Client: An aspartate sits on a strand of this DUF1573 domain-containing protein from a Saprospiraceae bacterium, a charge right beside hydrophobic side chains. What suits such a site?

The target: MKNLRSLYLFRLLGLVLIAGTFSTGCISAQQTTSGNPASGDVLQFEYTHVSFGPVVKGQTRDTVYHFTNISNEPVQIDLVSACDCTTYTYPEEPIPPGGKGTLAVTFDSSSKEENETLTVDIILKNVNPATGYAYVYQVSYDFDLKLK

The starting minibinder: PEVVYRFYNPDNGVYAEAQYNSRRERYRVYLYYDRRRRRLDTPDLSERQALTLIYYYYRRYKLRLV

Modelled complex:
């Protein structure tokens, strides 16, 4: 356990129960938080998935995800988490309301052995008042690996 | 670094762990897929940042404490 504070474990176990209470039927089945302009959302992505198609092992691919701050407050990305095959750049400065930003991603296929879908998690400094945790958005890409 | 907790879902094979480095007083969170290692490279995380990722992964992948 237990270098997570007692708050961690209690919240994780209790959050299973609380997650049930935060689950509203108003959220569209098409998207959970990204790409849906619900009033409680802070970022809107133009798209959240990219298909690279064929990639010969050892090659790289680049793409850019575009988003807009649709909230009434400045938004700032805290960190991005991805596999070591993914490198990324993002704006470190706060994005004002209505402002736009990008997440640039490079995929390196050198370590891959099969077709995969990979995710990139974007954690904001902004805290969701409904949950007490920061907002998290996820984008993704896939590829068709060619070994020769 | 010391592994401070482990989570696993045998139905989808997703495993997560948090490590604490007492010298740096910082966390790292790792996410692995069953038979193929997928390792997220996080920077050194504050406790709050680690909590955010753990809560997110717990819900996203339906993990169970191990």
């Amino acid at each position: 356990m237990k270098n997570l504070r007692s708050l961690y474990l209690f919240r994780l176990l209790g959050l299973v129960l609380i997650a049930g209470t935060f689950s509203t039927g108003c959220i569209s089945a098409q998207q959970t938080t990204s790409g849906n302009p619900a009033s409680g959302d802070v970022l809107q992505f133009e798209y959240t998935h990219v298909s690279f198609g064929p990639v010969v092992k050892g090659q790289t691919r680049d793409t850019v995800y575009h988003f807009t701050n649709i909230s009434n407050e400045p938004v700032q990305i805290d960190l991005v988490s991805a596999c070591d095959c993914t490198t990324y750049t993002y704006p470190e400065e706060p994005i004002p309301p209505g402002g736009k930003g990008t997440l640039a991603v490079t995929f390196d296929s050198s370590s891959k052995e099969e077709n995969e879908t990979l995710t990139v998690d974007i954690i904001l400094k902004n805290v969701n008042p409904a949950t007490g945790y920061a907002y998290v958005y996820q984008v993704s890409y896939d590829f068709d690996l060619k070994l020769k | 670094p010391e592994v401070v907790y482990r989570f696993y879902n045998p139905d989808n094979g997703v495993y997560a762990e948090a490590q604490y480095n007492s010298r740096r007083e910082r966390y790292r969170v790792y996410l692995y897929y069953d038979r193929r290692r997928r390792r997220l490279d996080t920077p050194d995380l504050s406790e709050r940042q680690a909590l955010t990722l753990i809560y997110y992964y717990y819900r996203r992948y339906k993990l169970r404490l191990v």

Consultant: The binder lays its fourth strand against target A82 and its helix across target L79, I123 and that aspartate, D121. All structures and outcomes here come from computation, not experiment. Each round is compared with the reference, the best design so far.

Client: First is E47D/L53F, in the helix. Binder E47 forms a salt bridge with target R5, and L53 rests on target I123.

Consultant: Computed binding goes down sharply, and no reliable pose emerges. The shorter acid may lose its reach, or the ring may crowd the interface, but their effects can't be separated.

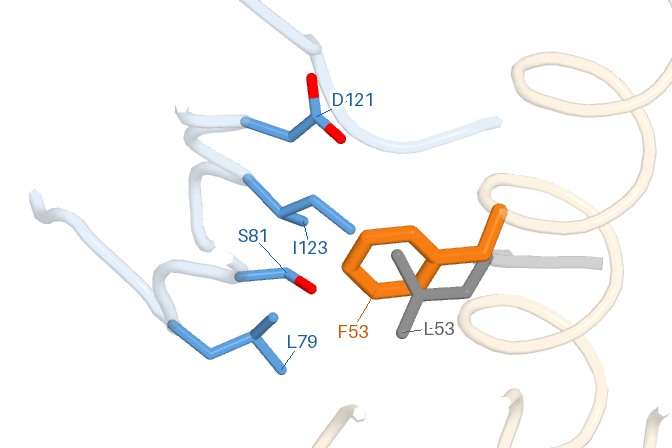
Binder L53F near target L79, S81, D121 and I123, with the old side chain gray, the new one orange and target residues blue. Dashes in these pictures mark polar contacts in a single prediction; the text goes by what most predictions agree on, which may be fewer bonds.

Client: What about L51E/L65N? Helix residue L51 leans on target Y8, while loop residue L65 has no lasting contact.

Consultant: This is a better predicted binder and becomes the reference. E51 only grazes target L7, and N65 stays free. The binder shifts, bringing its L53 onto target L79 and its Y56 into a hydrogen bond with target D121. That repositioning may explain the gain.

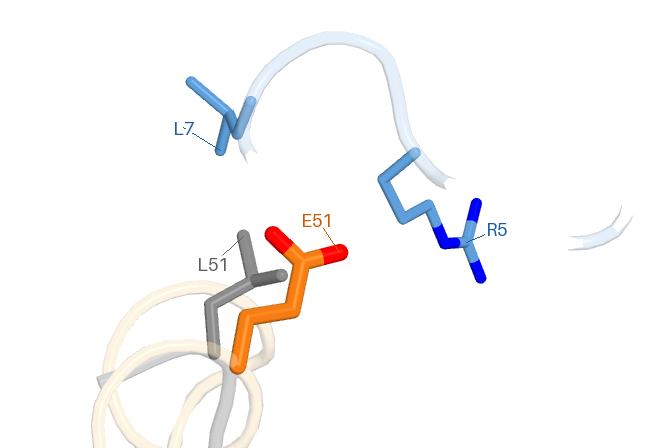
L51E near target R5 and L7, with the old binder overlaid on the new pose.

Client: Next, E51S/R59Y. Binder E51 brushes target L7, and R59, further along the helix, lies against target Y133.

Consultant: The pair underperforms in silico. S51 has no stable partner, and Y59 still meets target Y133. The pose moves and binder L53 leaves target L79, a possible cause.

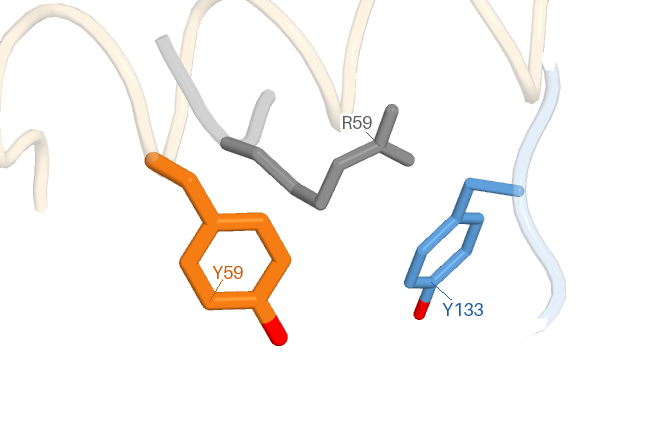
R59Y beside target Y133.

Client: And Q49P? This helix glutamine hydrogen-bonds to target D78 and sits against L79.

Consultant: It is predicted to be strongly deleterious, with no dependable binding arrangement. Proline cannot donate that hydrogen bond and may also distort the helix.

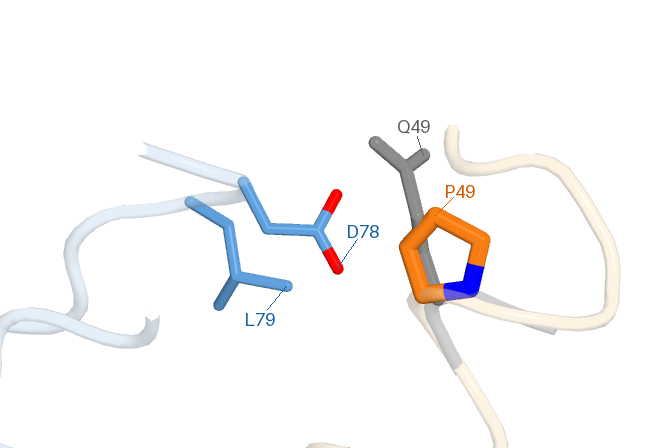
Q49P overlaid on the earlier pose, with target D78 and L79.

Client: Y57E replaces a helix tyrosine that hydrogen-bonds to target S81. What happens?

Consultant: The modelled interaction gets much weaker. The pose shifts, and E57 lies near target D121. Trading a hydrogen bond for repulsion between two acids is the likely problem.

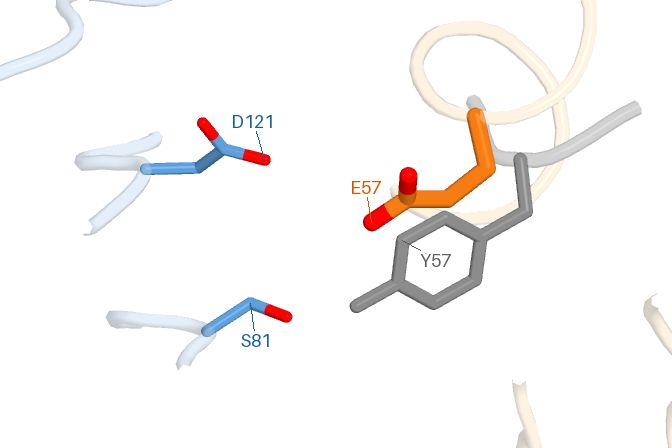
Y57E with target S81 and D121.

Client: How about Y58V/R59I? In the binder's helix, Y58 now has no regular partner, and R59 touches target Y133.

Consultant: The pair is predicted to be neutral, so the reference stays. Neither new side chain holds the target. The binder resettles, gaining some contacts and losing others, which may balance out.

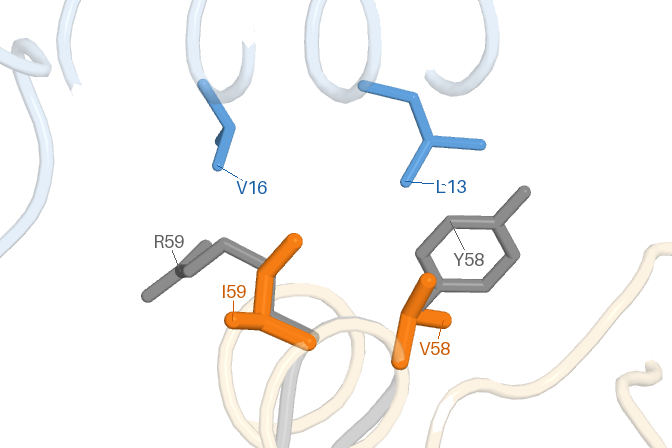
Y58V and R59I with target L13 and V16, the old binder overlaid on the new pose.

Client: On the fourth strand, binder L40 nestles against target A82 and C83. What does L40K do?

Consultant: Computed binding goes up greatly, making this the reference. K40 keeps touching target A82, hydrogen-bonds to T119 and forms a salt bridge with D121. Lysine probably suits the spot because its hydrocarbon stem still packs while its charged tip reaches polar partners. Its neighbours engage too as the pose adjusts: binder R39 pairs with target D84, and binder D41 and T42 meet target S81.

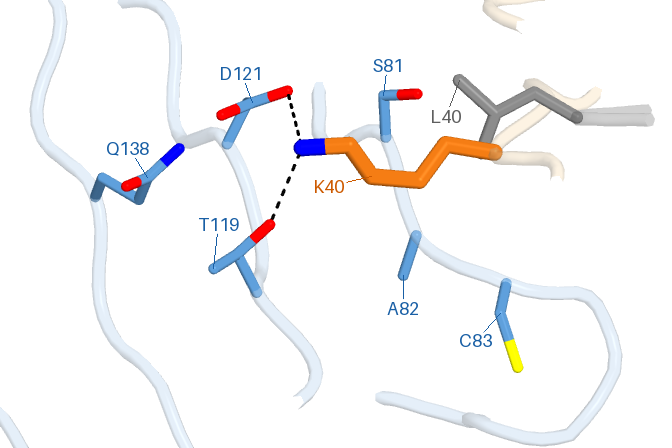
L40K among target S81, A82, C83, T119, D121 and Q138.

Client: Then K40R, replacing the lysine that reaches target T119 and D121?

Consultant: That is a far poorer predicted binder. R40 keeps both partners and adds hydrogen bonds to the target's backbone, but binder D41 loses its backbone bonds to target S81 and A82. The bulkier head seems to disrupt strand pairing, so positive charge alone isn't enough.

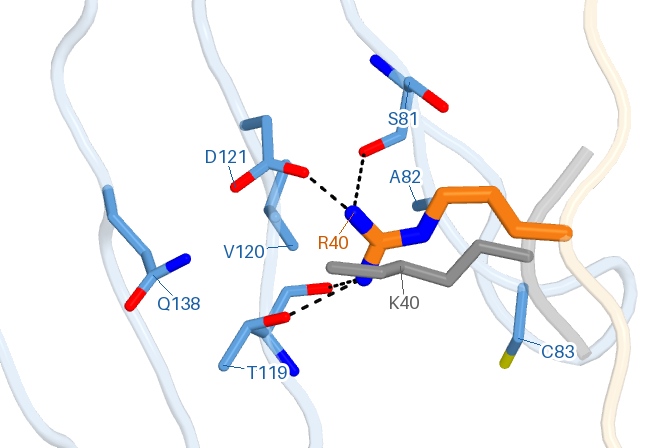
K40R among target S81, A82, C83, T119 and D121.

Client: Consider Y5E/Q49I. Binder Y5, on the first strand, has no persistent contact; Q49 bonds to target D78 at both side chain and backbone.

Consultant: It underperforms badly in silico. E5 stays unengaged, and I49 merely skims target D78 and nearby hydrophobic residues. The binder shifts and loses its backbone pairing with target A82. Losing glutamine's hydrogen bonds is a plausible cause, though Y5E could contribute.

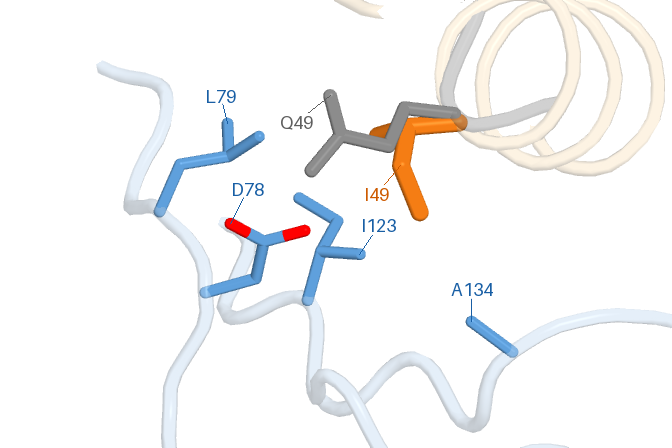
Q49I near target D78, L79, I123 and A134, with the old binder overlaid on the new pose.

Client: What of R38D? This fourth-strand arginine makes a salt bridge with target E116.

Consultant: The modelled interaction gets weaker. D38 pairs with target K112 but sits close to E116, and binder R39 loses target D84. Repulsion in this acidic loop probably outweighs the new pairing.

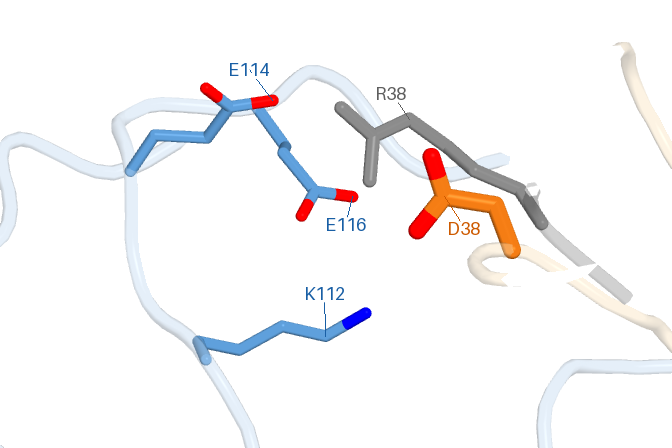
R38D with target K112, E114 and E116.

Client: Now T52N/R59L, both in the helix. T52 lightly touches target I123 and A134, and R59 rests on target Y133.

Consultant: Computed binding falls steeply. N52 bonds to the backbone of target A134, while L59 has no lasting contact. Binder R48 loses its salt bridge to target D78, and Q49 its bond to that residue's backbone. Those losses may matter, although the R48 bridge also disappears in the neutral Y58V/R59I round.

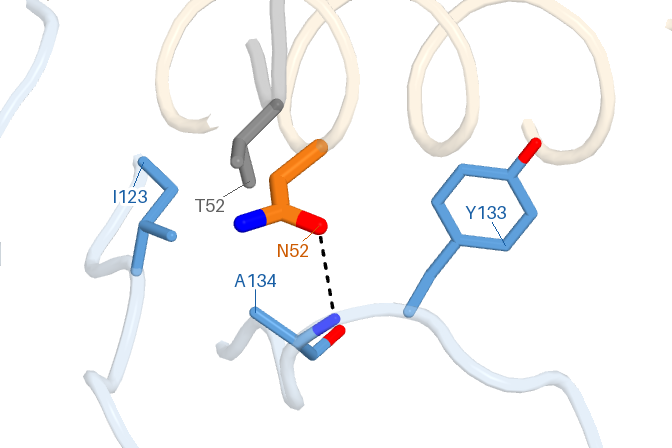
T52N beside target I123, Y133 and A134.

Client: And Q49W/Y56V? Binder Q49 holds target D78, and helix residue Y56 covers target V136.

Consultant: Together they are predicted to be highly deleterious, and no trustworthy pose results. This fits a need for glutamine at binder position 49, but shrinking Y56 may also cost packing.

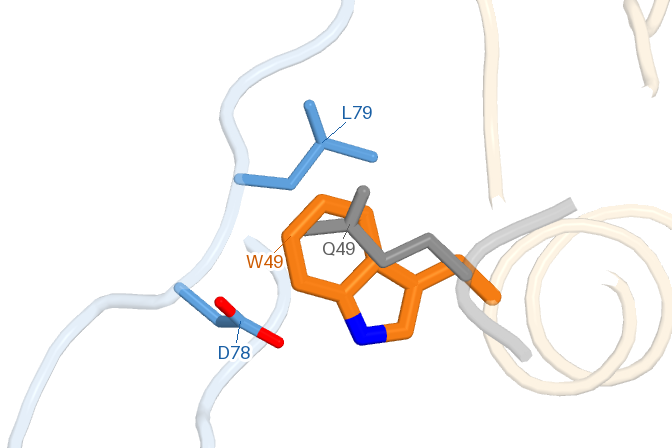
Q49W with target D78 and L79.

Client: What about R48Y/N65H? Helix residue R48 pairs with target D78, and loop residue N65 has no steady partner.

Consultant: The modelled interaction becomes far weaker. Y48 bonds instead to the backbone of target G132, and H65 remains free. The pose moves, and binder Q49 loses its bond to the target D78 backbone. The helix may be drawn out of its seat.

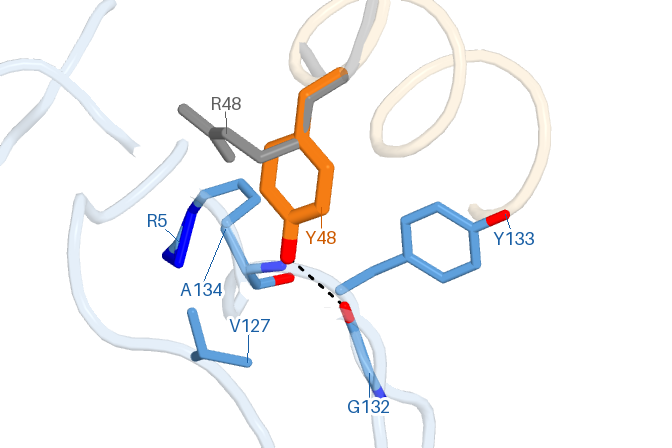
R48Y near target G132, Y133 and A134, with the old binder overlaid on the new pose.

Client: Take R6Q/D41T. Binder R6, on the first strand, makes no regular contact; D41 forms backbone bonds with target S81 and A82.

Consultant: This outperforms the reference in silico and replaces it. T41 keeps those bonds and adds a hydrogen bond to target D84, while Q6 stays unengaged. A hydroxyl probably suits that acidic neighbour better than another acid, and threonine favors strands, though neither mutation is seen alone.

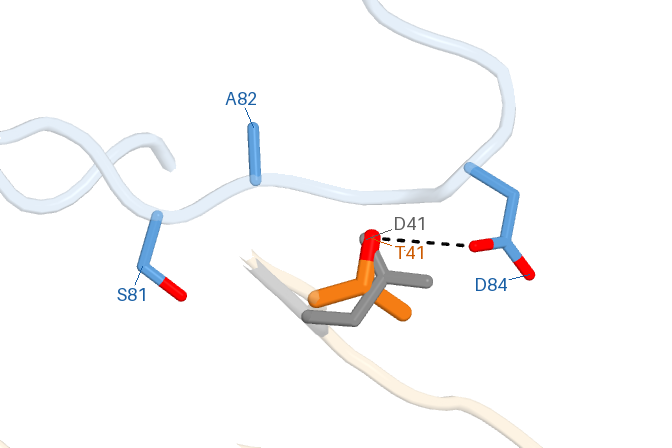
D41T alongside target S81, A82 and D84.

Client: How does R38N/Y56I fare? Binder R38 now bridges to target E114 and E116, and Y56 lies on target V136.

Consultant: It is a poorer predicted binder. N38 hydrogen-bonds to target K112 and E116, and I56 meets target I123 and V136. Binder K40 no longer packs against target D121. Either the lost salt bridges or the altered packing could be responsible.

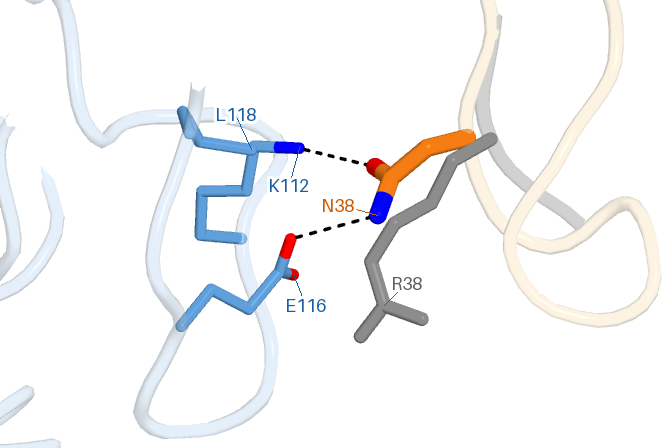
R38N near target K112, E116 and L118, with the old binder overlaid on the new pose.

Client: And Y33F/L45M? Third-strand Y33 just brushes target L118, and loop residue L45 sits against target L79.

Consultant: Computed binding drops a long way. F33 has no stable contact, M45 still meets target L79, and binder K40 comes off target S81. These small differences don't explain so large a loss.

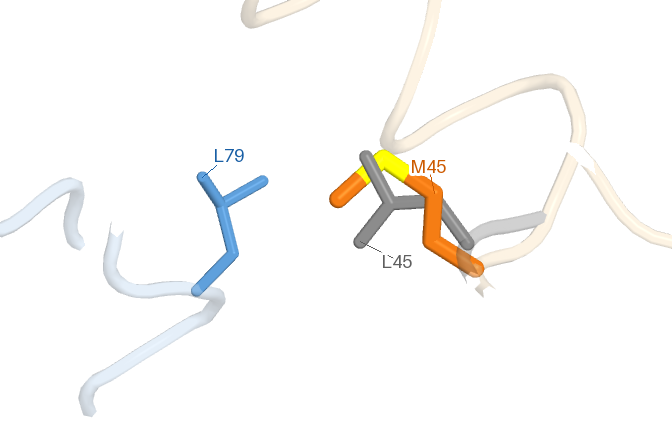
L45M beside target L79.

Client: What about K40M/Y56G? Binder K40 bonds to target T119 and D121, while Y56 contacts target V136.

Consultant: The pair underperforms severely in silico. M40 preserves the packing but not the hydrogen bond or salt bridge, G56 loses contact, and the pose shifts. Lysine's charged tip likely matters, but glycine may also loosen the helix.

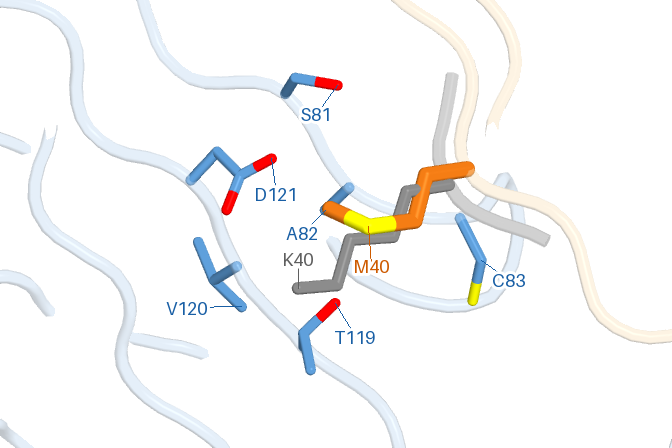
K40M among target S81, A82, T119 and D121, with the old binder overlaid on the new pose.

Client: And N21D/R38Q? Binder N21, on the second strand, has no lasting contact; R38 pairs with target E114 and E116.

Consultant: Computed binding is essentially unchanged, and the reference stands. D21 stays free, and Q38 only skims target E116 and L118. The salt bridges at this position therefore look dispensable, unless N21D compensates.

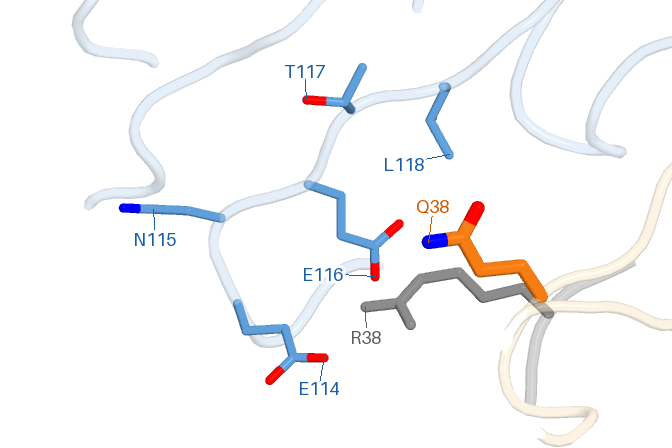
R38Q near target E114, E116 and L118.

Client: Which design comes out best overall?

Consultant: The one carrying R6Q/L40K/D41T/L51E/L65N, a far better predicted binder than the start, with a confidently modelled interface.

Its sequence: PEVVYQFYNPDNGVYAEAQYNSRRERYRVYLYYDRRRRRKTTPDLSERQAETLIYYYYRRYKLRNV

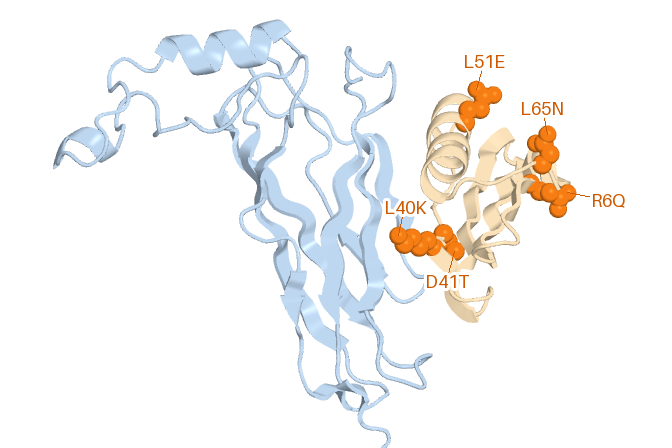
The whole final complex, with the target pale blue, the binder pale orange and side chains that differ from the start as orange spheres.

Client: So what does this target want from a binder?

Consultant: The predictions favor a strand paired with the target backbone at S81 and A82, with side chains that complement the surrounding acids. That means lysine at binder position 40 for target T119 and D121, and binder R39 and T41 for target D84.

Along the helix, they favor R48 and Q49 at target D78, and Y57 offering its hydroxyl to target S81 and D121. Binder L45, L53 and Y56 cover the target's hydrophobic L79, I123 and V136, though the evidence for these and R48 comes from paired mutations. Binder positions 38 and 59 appear to accept some substitutes.

The predictions argue against acids at binder positions 38 and 57, against replacing Q49, and against arginine or a purely hydrophobic side chain at 40. They also disfavor extra side-chain contacts that come at the cost of backbone pairing.